Student: The target is a SnoaL-like domain-containing protein: MTASTLADQYFATWNAADADRRAELIASTWTADATFQDPSFEATGPDELNKLIGAAQQLFPGLSFVRVGNIDEHHGYLRWTWHLKAEGQEPVAGGTDIVILAADGKIQKLIGFHDFAPAH

The starting binder is: GKEAVERVARKIAEYIREVVGPDPKKFNLALSAFGYIVKSPEYAKLEEGDPEVDEDDLFEAFKRRLREEIRKAQ

Predicted complex (target, then binder):
Amino acid sequence: MTASTLADQYFATWNAADADRRAELIASTWTADATFQDPSFEATGPDELNKLIGAAQQLFPGLSFVRVGNIDEHHGYLRWTWHLKAEGQEPVAGGTDIVILAADGKIQKLIGFHDFAPAH
Amino acid sequence: GKEAVERVARKIAEYIREVVGPDPKKFNLALSAFGYIVKSPEYAKLEEGDPEVDEDDLFEAFKRRLREEIRKAQ
């Protein structure tokens, strides 16, 4: 699986409203023991991740996660940048993720940072 | 069921946006409390349809956890 395809599946998961569809995407994208950590949430395993993504979607109705720029890759690590935005609008948040791949090319660990957050 | 957990998650998210509001520190504490509730055994029981747990139980648990998070941060 290419880094671009993996990233597409990752962001499709965050943008998929249907929990069963998210579960399918997670199973194809993440290892069973994978972890996700960013400033707001942490999840271990597919079920926690699915629940947390579903809950997070409720915070930002009408917004989507969109990858921006290139994907950097070396030694089984990926780095990519994303924006949270409505179609045709300026982003309200953005972040950068560090991805650690397992031997089979799935995500074993993701560490997220926020580059900017919604104004309050 | 799935619909019940989605409803309570939506109710919590609305509470965070509308009631917790613009205070960045309280917003982050509310996200932490939200994550705790979503990972809780009670959330799983509601999803499974356990009659001993309802949506109001989860929403009140979220508010209790948020108050505790705010207290600890002071």

Tutor: All structures and binding changes here come from computational predictions, not measurements.

Student: If the binder's A13V variant were built, would it be expected to beat the starting sequence at binding the target?

Tutor: Probably not; it would fall short. Valine in helix 1 touches the target's Q58 and L59, as alanine does. Elsewhere, binder F27 gains contact with target F60, while binder K2 loses its salt bridge to target D20, which may explain the drop. A13 stays.

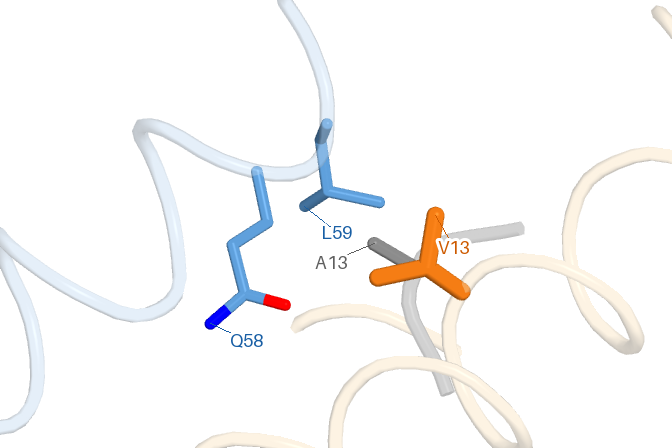
A13V beside target Q58 and L59, with the old side chain gray, the new one orange and target residues blue. In every panel, a dashed line is a polar contact in that particular model; the description keeps to bonds found in a majority of the models.

Student: Does binding rise after S32A?

Tutor: No, it is predicted to stay flat. Either side chain in helix 2 only grazes target S40, and the substitution is dropped.

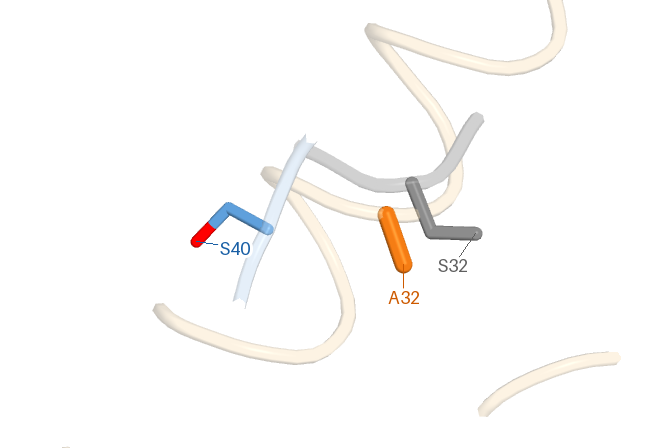
S32A beside target S40.

Student: Does I16Y/P22Q weaken binding?

Tutor: Yes, in the prediction it does. I16 in helix 1 rests against target L59, and the loop residue P22 against target H120. The variant cannot be placed reliably, so neither substitution can be singled out. Both are discarded.

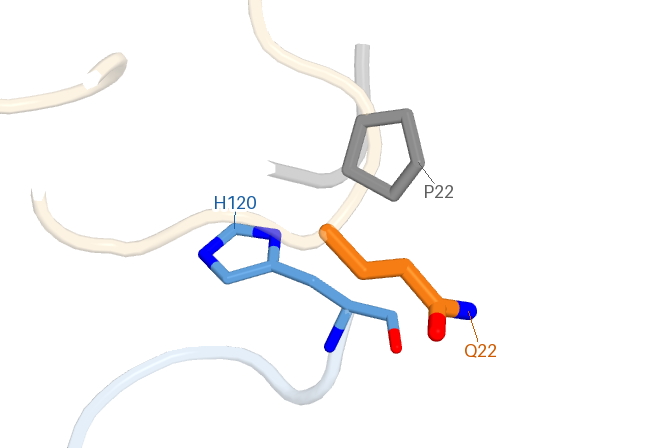
P22Q near target H120, with the variant laid onto the earlier design's pose.

Student: Would an F34Y variant be expected to outdo the starting binder?

Tutor: Most likely, yes. This helix 2 ring still lies against target A55 and L59, and tyrosine adds a hydrogen bond to the A55 backbone. Its hydroxyl plausibly anchors an otherwise greasy contact, though the whole pose also shifts. Binder A9, P22 and F27 now meet target Q58, A119 and F60 respectively, while binder K2, A13 and I16 part from target D20, Q58 and L59. This becomes the parent sequence for the next step.

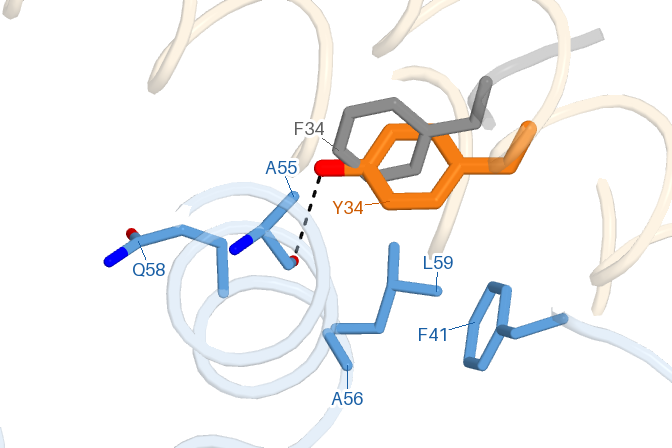
F34Y among target F41, A55 and L59.

Student: On this parent sequence, does S32A raise binding?

Tutor: No, modelled binding stays level. Serine now sits against target S40, but alanine does too, suggesting that the hydroxyl adds little. S32 stays.

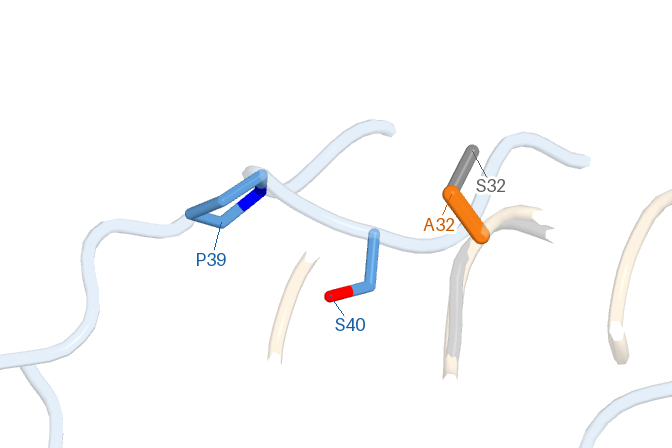
S32A near target P39 and S40.

Student: Does S32Y weaken binding?

Tutor: No, predicted binding looks unaffected. Tyrosine keeps the contact with target S40, adds a hydrogen bond between their backbones, and touches and hydrogen-bonds to target E42. However, binder N28 loses its backbone hydrogen bond to S40, and binder P22 leaves target A119. Gains and losses may cancel, and the substitution is not kept.

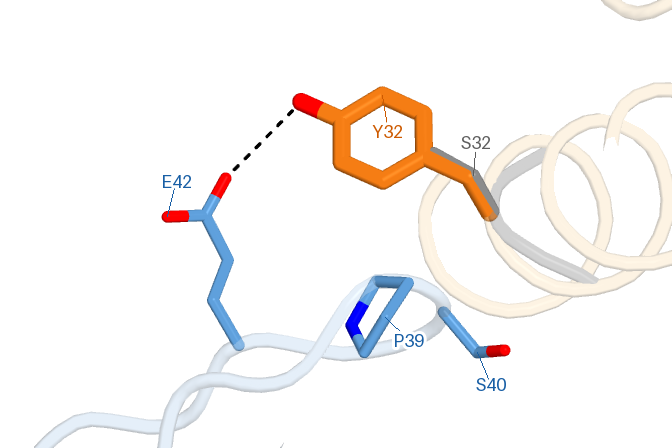
S32Y near target P39, S40 and E42.

Student: Assuming P24E/K39S were built, would it be predicted to beat the parent sequence?

Tutor: Probably not; they'd be even. Early in helix 2, glutamate leans on target A117, which proline only brushes. At the far end, serine gives up lysine's salt bridge to target E48, hydrogen bond to the target E42 backbone and packing with target L52. Either those are worth little overall, or the glutamate compensates. Neither substitution carries forward.

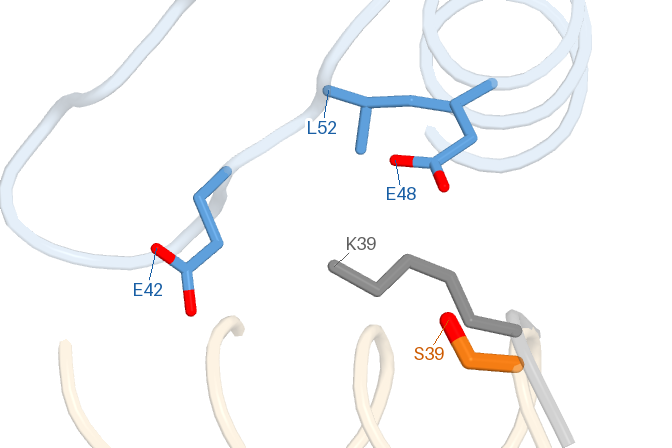
K39S near target E42, E48 and L52.

Student: Tell me whether binding rises after V38Q/K39V.

Tutor: No, it is predicted to fall sharply. In the parent sequence, V38 in helix 2 nestles against target K51, L52 and A55, and K39 reaches target E42, E48 and L52. The variant has no dependable pose. Polar glutamine may suit valine's snug site poorly, but the pair cannot be separated, and both are dropped.

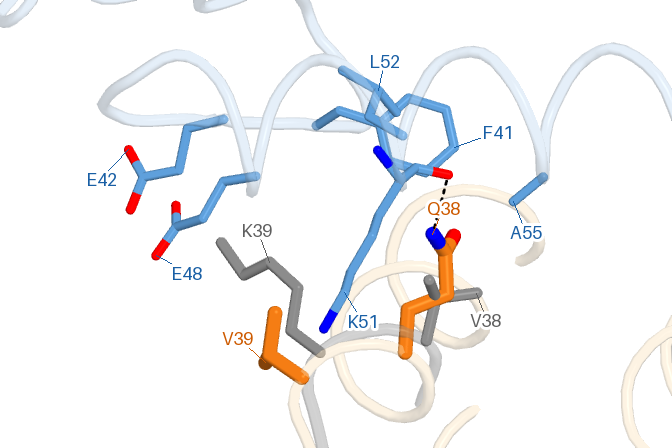
V38Q/K39V near target E42, E48, K51, L52 and A55.

Student: Does F27V weaken binding?

Tutor: No, computed binding looks unchanged. The smaller helix 2 side chain keeps target A117 and P118 but no longer reaches F60. Binder R17 picks up target H120, binder L31 leaves target F41, and binder V38 loses a backbone hydrogen bond to target K51. A smaller hydrophobic residue seems adequate, but F27 stays.

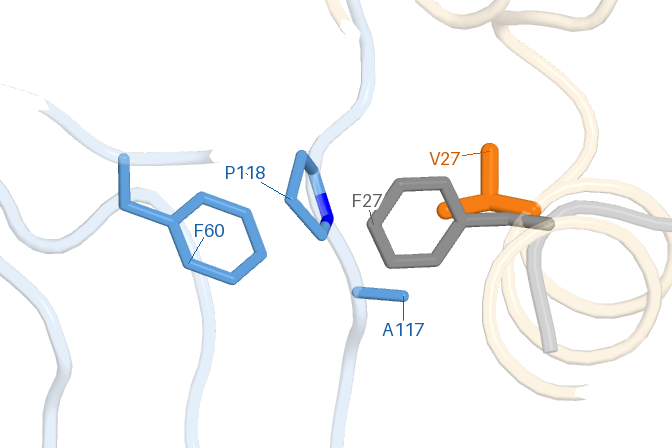
F27V beside target F60, A117 and P118.

Student: Would a P24Q variant be predicted to bind better than the parent sequence?

Tutor: Most likely, yes. Where proline hardly reaches target A117, glutamine settles against it and hydrogen-bonds to the backbone of target H114. An amide on a flexible arm probably suits this strand's available backbone. Binder K39 loses its packing against target E48, but P24Q joins the parent sequence.

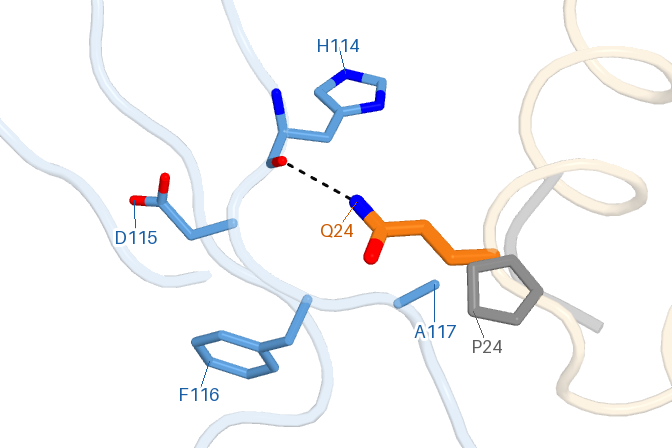
P24Q beside target H114, D115, F116 and A117.

Student: Does binding go up with L66F?

Tutor: No, it is expected to stay flat. Neither residue at this helix 4 position has lasting contact with the target. Binder K39 regains its packing with target E48, to no evident benefit, so L66 stays.

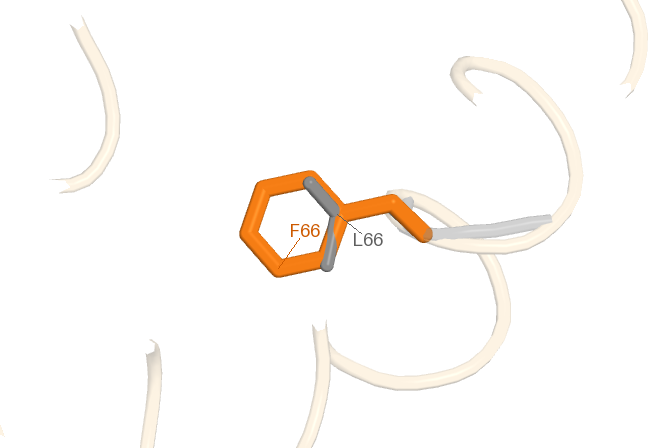
L66F, with no target residue close enough to draw.

Student: Does F27Q/Y34W weaken binding?

Tutor: Yes, and the predicted loss is large. Glutamine trades phenylalanine's packing against target F60, A117 and P118 for a hydrogen bond to the P118 backbone. Tryptophan keeps target A55 and L59, including the backbone hydrogen bond, but loses F41. Among other shifts, binder E6 leaves target Q58, and binder Y43 moves from target K51 to Q58. Lost hydrophobic contact at 27, extra bulk at 34, or both could be responsible. Neither is kept.

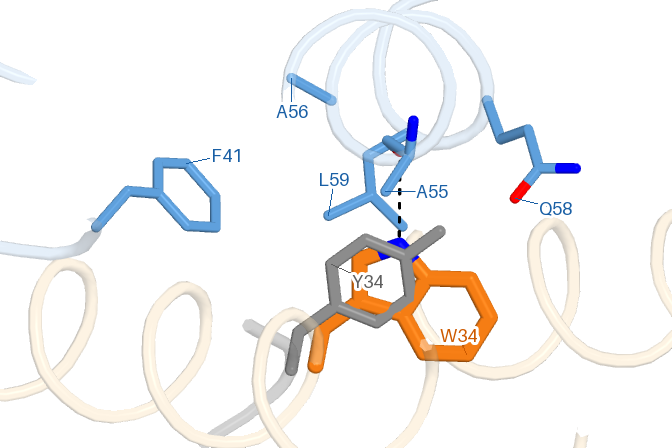
Y34W among target F41, A55 and L59.

Student: If Y34H/A44L were made, would it be expected to beat the parent sequence?

Tutor: Probably not; it would fall far short. Histidine still touches target A55 and L59, but loses F41 and the hydrogen bond to A55. In helix 3, alanine skims target K51, while leucine makes no lasting contact. The shorter ring may be unable to reach the target backbone, though leucine could also do harm. The pair is rejected.

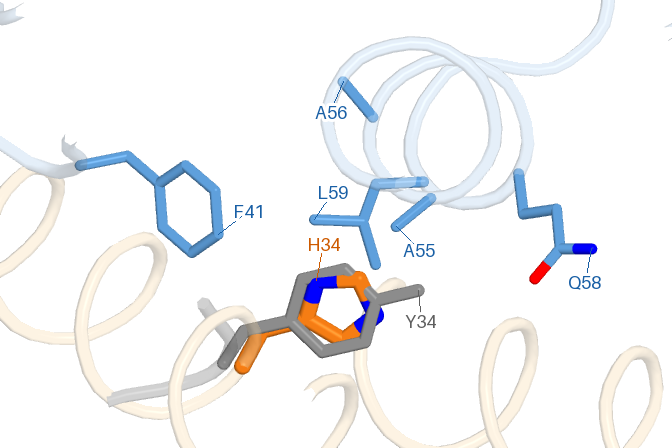
Y34H among target F41, A55 and L59.

Student: Does binding rise after S32A/K39L?

Tutor: Yes, it is predicted to rise. Alanine keeps the contact with target S40. Leucine exchanges lysine's polar bonds to target E42 and E48 for packing against E48, K51 and L52. Even charged residues have carbon stretches that a hydrophobic side chain can cover. Since S32A alone is neutral in earlier steps, K39L is the likelier cause, although it is not tried alone. Both enter the parent sequence.

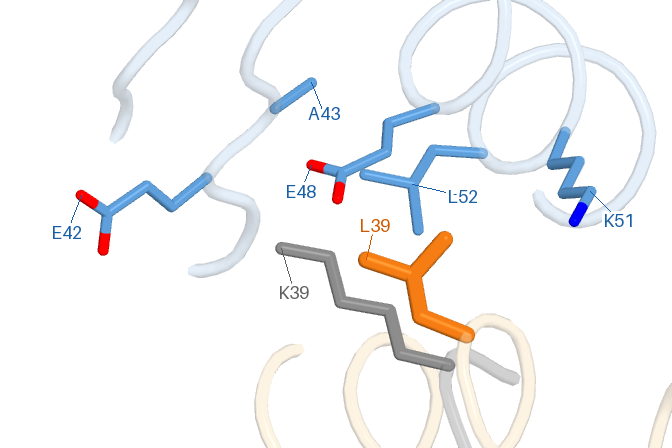
K39L near target E42, E48, K51 and L52.

Student: Does R17A/Y34F weaken binding?

Tutor: Yes, modelled binding drops steeply. Alanine in helix 1 retains only a trace of arginine's contact with target H120. Phenylalanine lies against target F41, A55 and L59 but has no hydroxyl to bond with the A55 backbone. That fits the earlier gain from F34Y, though R17A may share the blame. R17 and Y34 stay.

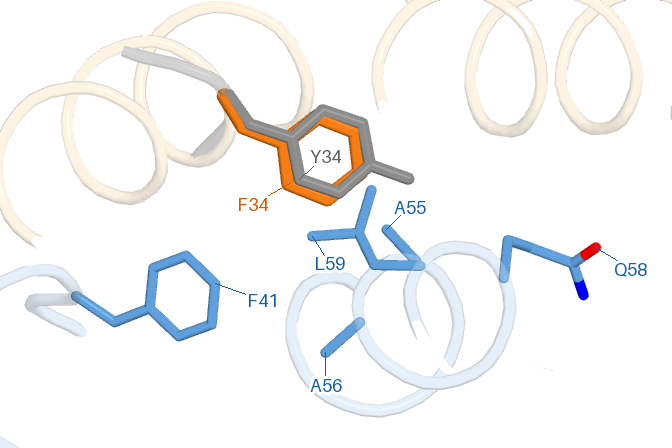
Y34F among target F41, A55 and L59.

Student: Would L66F, built on the current parent sequence, be predicted to beat it?

Tutor: Probably not; they'd be even. Position 66 again has no stable contact with the target, and leucine is retained.

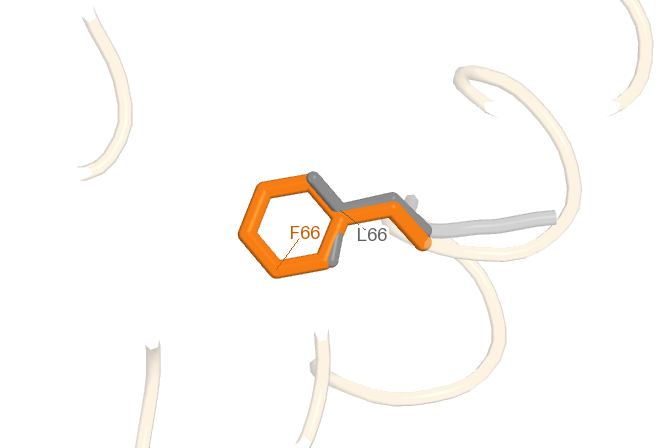
L66F, with no target residue near enough to show.

Student: Does D54S raise binding?

Tutor: No, the prediction stays flat. Neither aspartate nor serine in this binder loop engages the target consistently, so D54 stays.

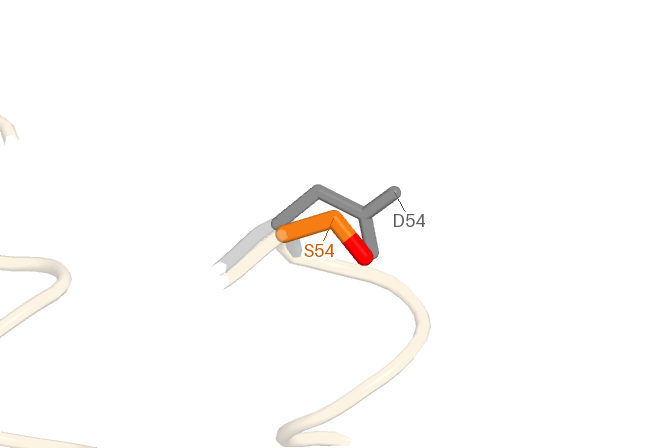
D54S, with no target residue within drawing range.

Student: Which design comes out best, and what does this target want from a binder?

Tutor: The best carries P24Q/S32A/F34Y/K39L and is predicted to bind far better than the start, with a confidently modelled interface: GKEAVERVARKIAEYIREVVGPDQKKFNLALAAYGYIVLSPEYAKLEEGDPEVDEDDLFEAFKRRLREEIRKAQ

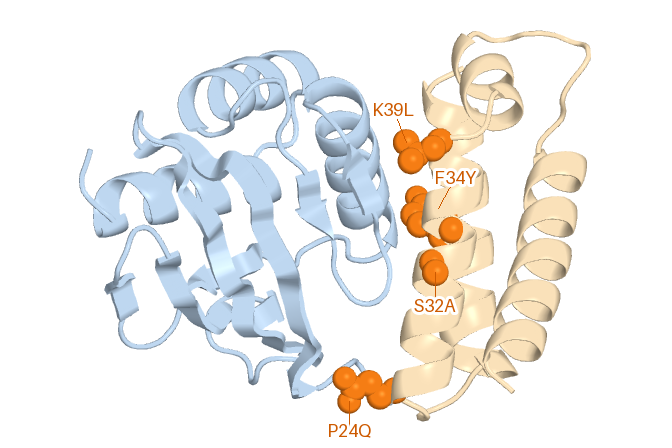
The final complex, with the target pale blue, the binder pale orange and side chains that differ from the start as orange spheres.

Tutor: The predictions favor an interface carried by binder helix 2, combining hydrophobic packing with hydrogen bonds to the target's backbone. They prefer tyrosine at 34, covering target A55 and L59 while bonding to A55, and glutamine at 24, bonding to target H114. Nonpolar V38 and L39 suit the target helix around K51 and L52. Position 27 accepts phenylalanine or valine against target A117 and P118.

Binder N28 hydrogen-bonds to target S40 and H114, and binder L31 touches S40, but neither is varied. Position 32 tolerates serine, alanine or tyrosine, and the substitutions at 54 and 66 offer no predicted gain.

The predictions disfavor A13V and I16Y/P22Q. They argue more strongly against replacing Y34 or putting glutamine at 27 or 38, although those large losses all come from paired substitutions, so each one's share is uncertain.